# Side-chain swaps in a nanobody directed at a protein adenylyltransferase

The site on this protein adenylyltransferase poses a problem of mixed chemistry. Its helices set leucines beside charged side chains of both signs, while the adjoining loops present a tryptophan, a proline, glycines and branched hydrophobic residues. A binder has to cover the nonpolar patches without burying a charge or a polar group that has no partner. Here a nanobody (VHH) is modified by script-chosen swaps, and each candidate is built on, and compared with, the best design so far, called the working design. Every structure is a computed model, and every statement about binding rests on a prediction rather than a measurement.

Target sequence: MKKQQIKTGWPKGNIVITKEEILKTLAKDKPELQKQFKVSKIALFGSYARGDQQAGSDVDILVEVDPSIGLDFVTLAERIERLLGVSVDLVSSRAVKPRAMKFIQPELIYV

Starting nanobody: EVQLVESGGGLVQAGGSLRLSCVASGITVDDRAMAWYRQPPGNERDWVATIGPIIILYADSVKGRFTVSRDNAKNTLYLQMNSLEPEDTATYYCWDNSAKIWGQGTLVTVSS

Predicted structure:
Amino acid sequence: MKKQQIKTGWPKGNIVITKEEILKTLAKDKPELQKQFKVSKIALFGSYARGDQQAGSDVDILVEVDPSIGLDFVTLAERIERLLGVSVDLVSSRAVKPRAMKFIQPELIYV
Amino acid sequence: EVQLVESGGGLVQAGGSLRLSCVASGITVDDRAMAWYRQPPGNERDWVATIGPIIILYADSVKGRFTVSRDNAKNTLYLQMNSLEPEDTATYYCWDNSAKIWGQGTLVTVSS
């Protein structure tokens, strides 16, 4: 079982965040994420990237990380949740099957 | 042990202002994702505002009227509420996302 997909959670509520706020916040912390977690790439995908999210929707984030990250992947997901203040579904690019990647790749917005 | 204690609620006329405080113990408020929620009488607890290390978010219904902030020296999170409306009547709760803990709440009643 791959541990390269982590879903975090906030209390139920209709938390509102925009695509622009997500991208700006991730971009601001990206140097620290790269330094601390060896993240090479960070991208937004899913409903927020497409613009069809509902209030309270999880933010789908794709990362490229070294396979040796191990348990630090959970810490990374918690860090990104803390940065954004909303529930996050963090996925490693390595955990995405090639067939699924074909559907995700057109909507990826790299930070 | 982590505790959050809200205060500053009370009765206020519509158009008035209140500042709520959330004093933390067992954690430092610096660099954490924390939030204010409110529970109107007879309703579910609703999200009001979030403050994180970088981002600050507000529900549309309070944007422009409420301001969340923190004072690291006093280990306190604030909610400044201006231009209060009767619809803002609720018990207000502080939330810390890392510890997954609520405060006890403070009641705000806005009269017309």

Residues are numbered sequentially along each chain, without an antibody numbering scheme. All swaps are in the nanobody.

## The tryptophan loop and the CDR2 face

The first candidate, W95F in CDR3, comes out behind in the prediction. Nanobody W95 rests against target W10 and P11, and with phenylalanine there the complex cannot be placed reliably. Both side chains are aromatic, but the broader indole probably covers this tryptophan–proline pair better than a single ring can.

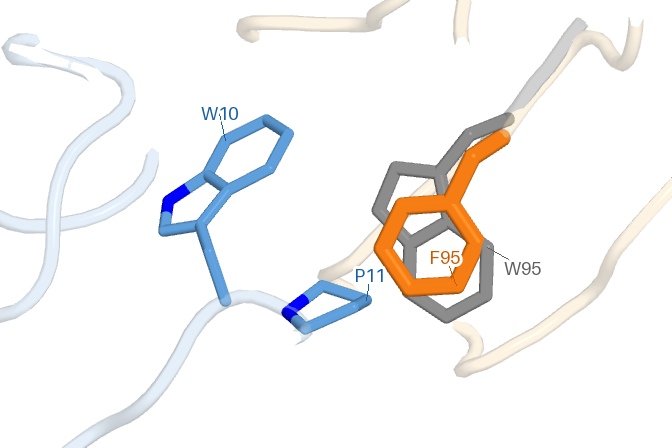
The W95F swap is shown with target W10 and P11, with the old side chain in gray, the new one in orange and target residues in blue. Dashes in these pictures mark polar contacts in a single prediction; the text follows the consensus of the predictions, so the two can differ.

Combining T50V, P53Y and L57M in CDR2 is predicted to diminish binding. In the working design, T50 touches target W10, P53 lies against target R82, and L57 meets target I17. The candidate gives no dependable binding geometry. Replacing proline with tyrosine adds bulk and frees the loop backbone, but its effect cannot be separated from those of the other swaps.

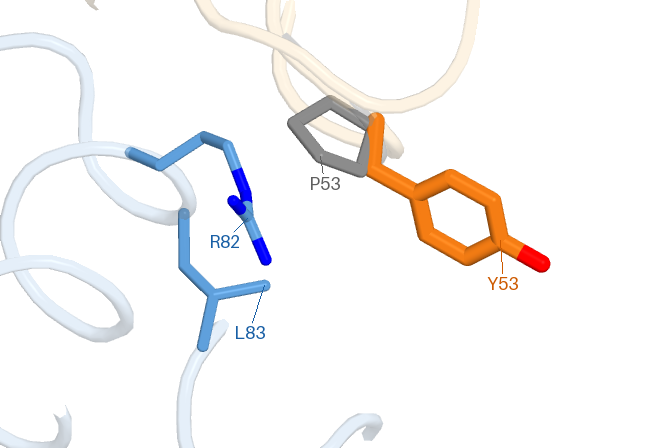
P53Y appears near target R82 and L83, with the candidate superposed on the earlier design's pose.

G52I, also in CDR2, underperforms in silico. The glycine only grazes target R82, and the isoleucine version has no well-defined docking. A β-branched side chain may crowd the interface here, or the loop may need backbone angles that glycine adopts more easily.

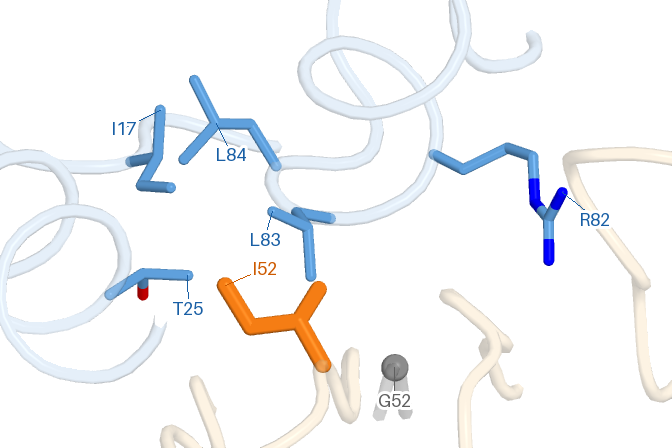
G52I is drawn among target I17, T25, R82, L83 and L84.

With T50H, I54T and L57I together, the nanobody falls behind in the prediction. These CDR2 swaps alter the contacts with target W10 and I17, as well as the patch where I54 lies across target T25, K28, D29 and L83. Threonine offers that helical patch less hydrocarbon, and histidine brings a polar ring next to W10. The modelled arrangement is too uncertain to show which change matters.

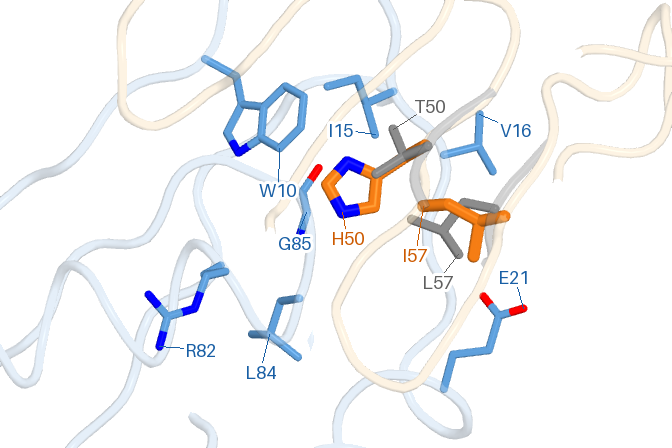
L57I and T50H are overlaid on the earlier design's pose beside target W10, I15, V16, E21, R82, L84 and G85.

The set T50F, L57M and N97R likewise underperforms in silico. N97, in CDR3, touches target W10 and hydrogen-bonds to target E81, while T50 and L57 meet target W10 and I17. Arginine could in principle pair with E81, but no credible complex emerges. Two enlarged side chains may be competing for room around W10, although none of the swaps is isolated.

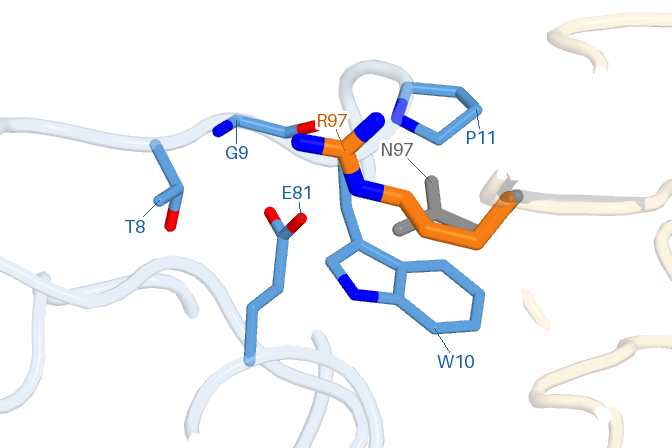
N97R is shown with target T8, G9, W10, P11 and E81, after the candidate is aligned to the earlier design's pose.

M34F, I54M and N97V, spread over the three CDRs, are predicted to diminish binding. M34 makes only slight contact with target W10, I54 covers the helical patch, and N97 supplies the hydrogen bond to target E81. Valine cannot form that side-chain bond, and methionine is more flexible than isoleucine. Either could contribute, as could the new ring at 34, but the candidate's placement is unresolved.

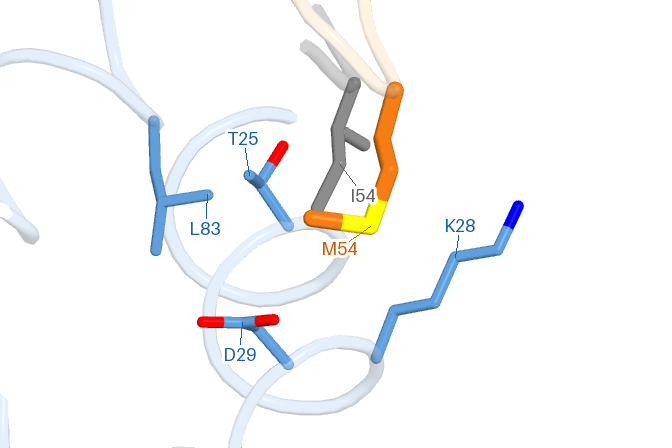
I54M faces target T25, K28, D29 and L83.

T50V alone comes out behind in the prediction. T50 lies against target W10, and valine keeps nearly the same shape while exchanging a hydroxyl for a methyl, yet the docking becomes unreliable. The hydroxyl may help organize the nanobody locally, since it has no evident hydrogen bond to the target. The contacts do not settle the cause, but every replacement tried at 50 removes this group.

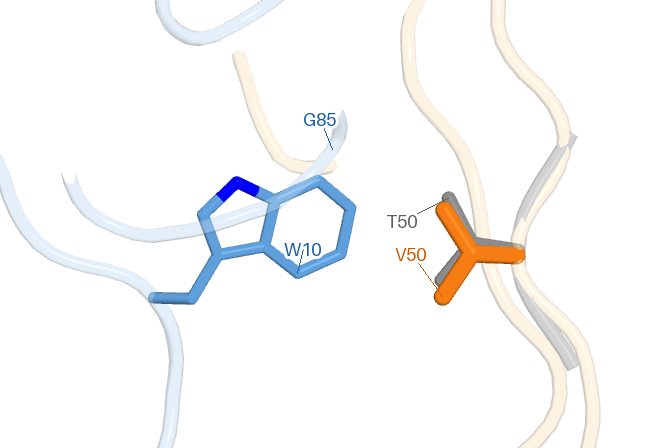
T50V sits near target W10 and G85, with the candidate mapped onto the earlier design's pose.

## The helical patch and the CDR1–CDR3 surface

I54K leaves predicted binding about unchanged. Isoleucine contacts target T25, K28, D29 and L83, whereas lysine keeps the L83 contact and forms a salt bridge with D29. The new ion pair plausibly offsets the lost packing, with the lysine's methylene chain still serving the leucine. With no clear gain, the starting nanobody remains the working design.

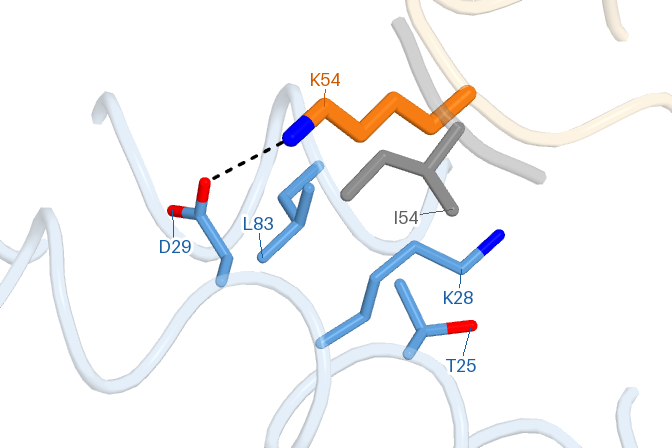
I54K is displayed against target T25, K28, D29 and L83.

A candidate bearing A35L, I54L and N97R outperforms the working design in silico by a wide margin, and the nanobody shifts on the target. In CDR1, A35 had touched target W10, while L35 merely brushes target G85. L54 retains target T25, D29 and L83 but not K28. R97 gives up the hydrogen bond to target E81, keeps W10 and extends along the target loop of G85, V86 and S87.

The shift also changes unswapped positions. Nanobody A33 exchanges its packing on target W10 and R82 for a backbone-to-backbone hydrogen bond with R82. Nanobody R32 comes to lie against R82 despite their like charges, and framework Y37 loses its hydrogen bond to the backbone of target P11. The gain probably reflects this new seating as a whole, and no single swap can take the credit. All three carry forward in the new working design.

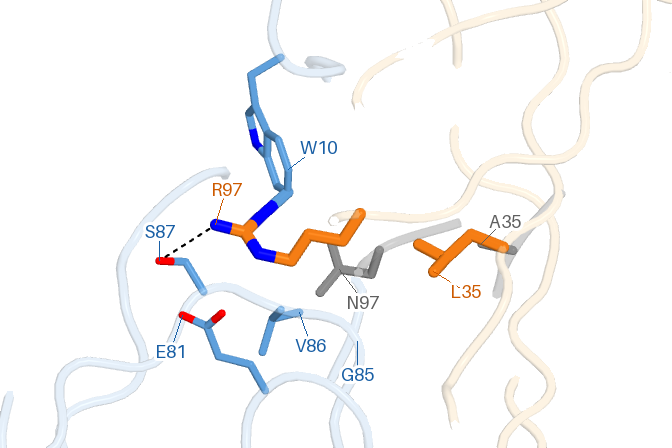
N97R and A35L are shown with target W10, E81, G85, V86 and S87, with the earlier binder superposed on the candidate's pose.

## The contacts at target R82 and I17

R32K in CDR1 is predicted to diminish binding sharply. Lysine still touches target R82, and the close approach of like charges disappears. Elsewhere, nanobody L54 loses target L83 and I55 loses target T25, while L54 gains target K28, and L35 and W47 gain target I15. Arginines can stack through their flat guanidinium groups, so R32 may hold the pose in a way that lysine cannot. An apparent charge conflict is not necessarily worth removing.

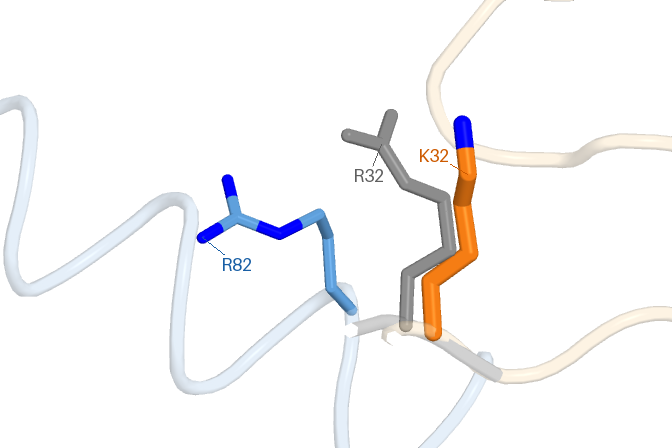
R32K is pictured next to target R82.

L57R in CDR2 comes out far behind in the prediction. In the current pose, L57 packs against target I17 and E21, and the arginine candidate has no trustworthy placement. Although the glutamate might seem to invite a positive charge, the result suggests that compact nonpolar cover for I17 matters more.

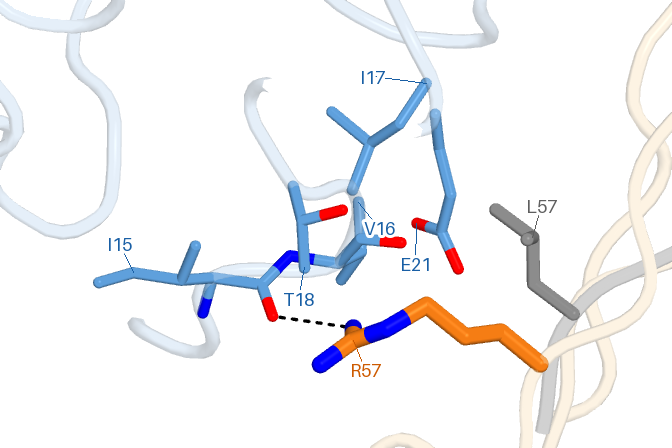
L57R is set beside target I15, V16, I17, T18 and E21.

## CDR3 along the target loops

Together, L35N, R97D and K100F underperform badly in silico. L35 and CDR3 residue K100 have only glancing contacts, with target G85 and K7 respectively, while R97 spans target W10, G85, V86 and S87. Aspartate shortens that side chain and puts a negative charge in the vicinity of target E81. Asparagine makes position 35 polar, and phenylalanine removes the amine at 100. No convincing complex remains from which to apportion the loss.

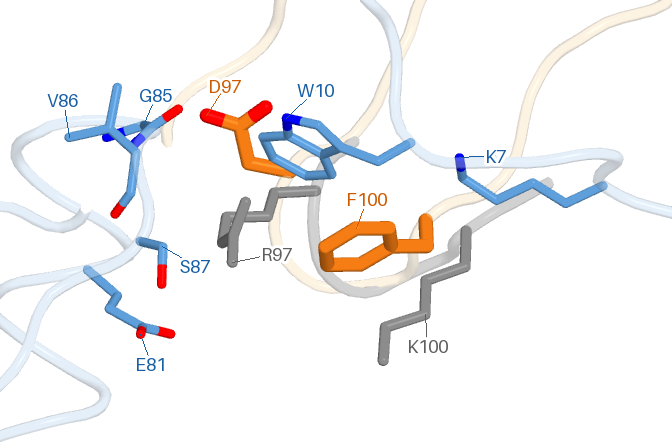
R97D and K100F are placed on the earlier design's pose, near target K7, W10, E81, G85, V86 and S87.

R97N, which restores the starting residue, is predicted to boost binding. Asparagine keeps target G85 and V86 but relinquishes W10 and S87. Nanobody K100 now hydrogen-bonds to S87, and framework W102 gains contact with target G9. The shorter, neutral side chain seems to leave room for these neighbors to settle against the target. This candidate becomes the working design, with L35 and L54 retained, so the earlier large gain evidently does not require arginine at 97.

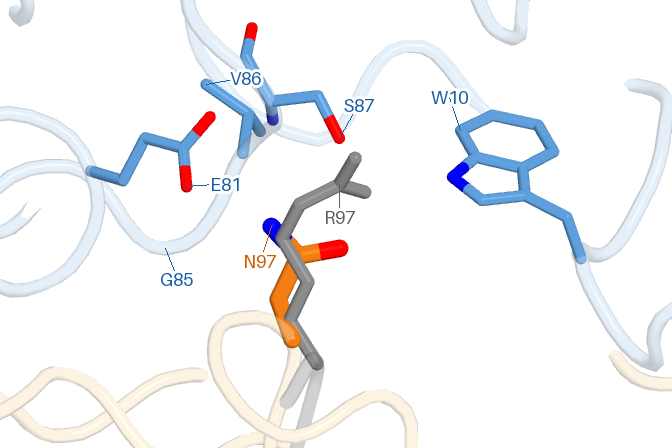
R97N is drawn with target W10, E81, G85, V86 and S87.

## CDR2 against the helices

L54F falls well behind in the prediction. Leucine contacts target T25, K28, D29 and L83, and phenylalanine keeps these except for L83. Neighboring I55 loses target T25 and L84, and W102 loses target G9, while CDR3 residue S98 gains packing on target R82. The rigid ring probably fits the patch poorly and displaces the loop. Isoleucine, lysine and leucine at 54 can each reach L83, which points to that contact as an important one.

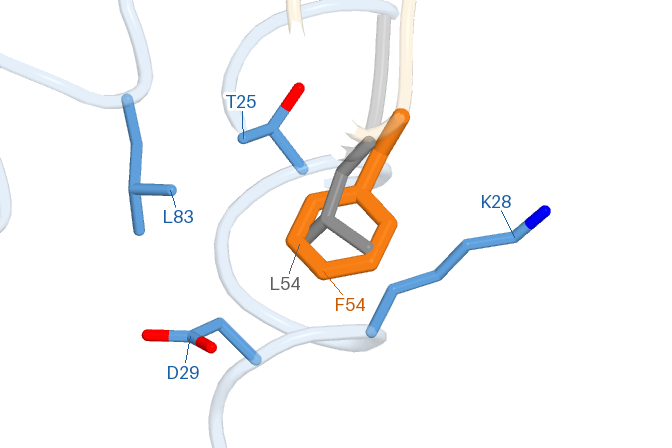
L54F is viewed against target T25, K28, D29 and L83.

The combination A33L, I55Y and L57Y is predicted to weaken binding severely. A33 makes the backbone hydrogen bond with target R82, I55 packs on target T25 and L84, and L57 covers target I17 and E21. Each swap adds bulk at a close contact, and the resulting docking is indeterminate. Crowding is a reasonable explanation, though it cannot be assigned to one position.

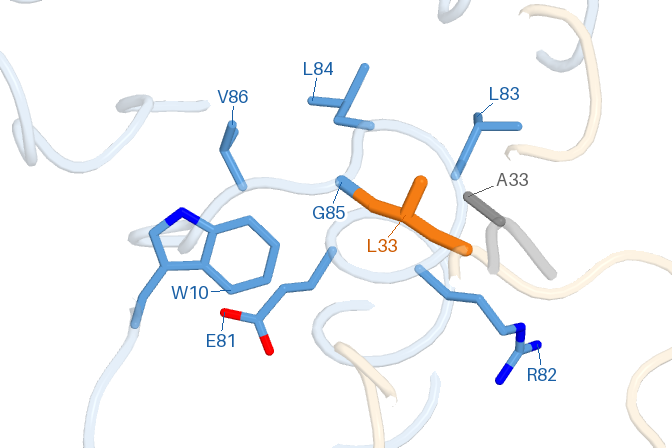
A33L is shown among target W10, E81, R82, L83, L84, G85 and V86.

I55M, L57I and S98K together underperform markedly in silico. The two CDR2 swaps preserve hydrophobicity but change the shapes presented to target T25 and L84, and to I17 and E21. S98 only skims target R82, and lysine would bring another positive charge toward it. Either altered packing or repulsion could explain why the model finds no secure fit.

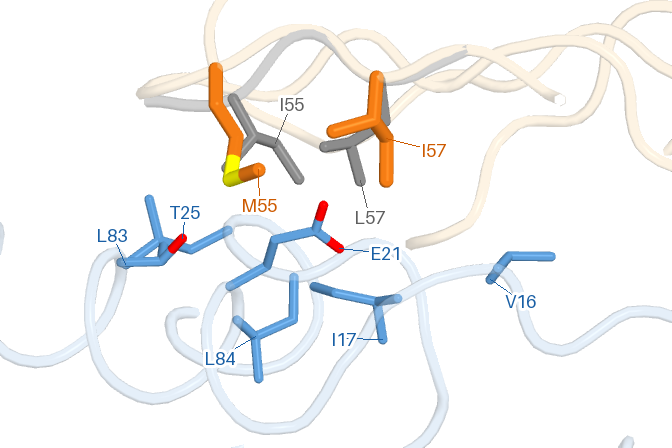
I55M and L57I are superposed on the earlier design's pose, alongside target V16, I17, E21, T25, L83 and L84.

With L35F, L54R and L57I, the nanobody comes out far behind in the prediction. L35 lightly touches target V16 and G85, L54 occupies the helical patch, and L57 meets target I17 and E21. Arginine at 54 might reach target D29, as lysine did in the starting design, but the orientation is too uncertain to support such a bridge. The ring at 35 and the altered branching at 57 could equally be responsible.

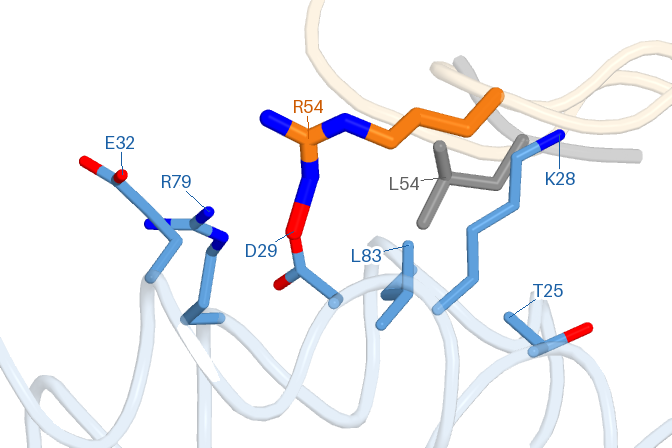
L54R is shown near target T25, K28, D29, E32, R79 and L83.

## The assembled interface

The best design overall is the one produced by R97N, and it differs from the start only by A35L and I54L. It comes out far ahead of the starting nanobody in the prediction, with moderate confidence in the modelled interface. Neither swap is tested alone, so the gain belongs to the pair.

Final nanobody: EVQLVESGGGLVQAGGSLRLSCVASGITVDDRAMLWYRQPPGNERDWVATIGPLIILYADSVKGRFTVSRDNAKNTLYLQMNSLEPEDTATYYCWDNSAKIWGQGTLVTVSS

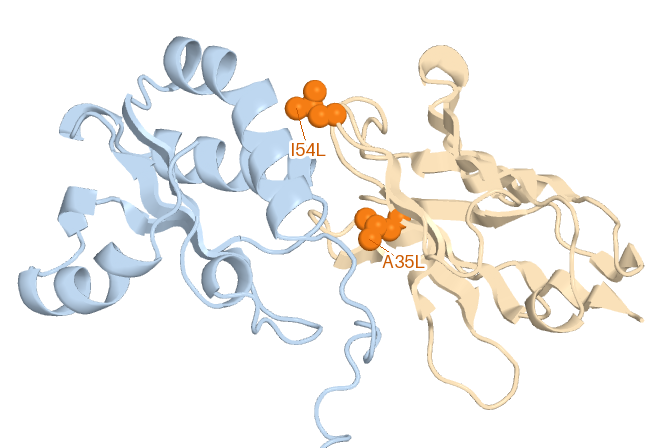
The whole final complex is shown with the target in pale blue, the nanobody in pale orange and the side chains that differ from the start as orange spheres.

The predictions favor a compact aliphatic CDR2 against the target's helices and the adjacent I17. Nanobody P53 and L54 meet target L83, with L54 also covering T25, K28 and D29. I55 packs on target T25 and L84, and L57 on I17 and E21. In CDR1, the favored design has arginine at 32 against target R82, alanine at 33 bonded to the R82 backbone, and leucine at 35, although that leucine makes little direct contact.

Along the target's loops, the predictions prefer asparagine to arginine at 97, beside target G85 and V86, with K100 free to hydrogen-bond to S87. Framework aromatics complete the surface: Y37 rests on target P11, W102 on G9 and P11, and W47 on N14 and V16, with a backbone hydrogen bond to N14.

The clearest changes to avoid are lysine at 32, phenylalanine at 54 and arginine at 57, each strongly disfavored in the shifted pose. In the starting pose, the predictions also favor keeping T50, G52 and W95. Overall, they reward closely fitted side chains over added bulk or a charge placed simply to match a nearby opposite charge.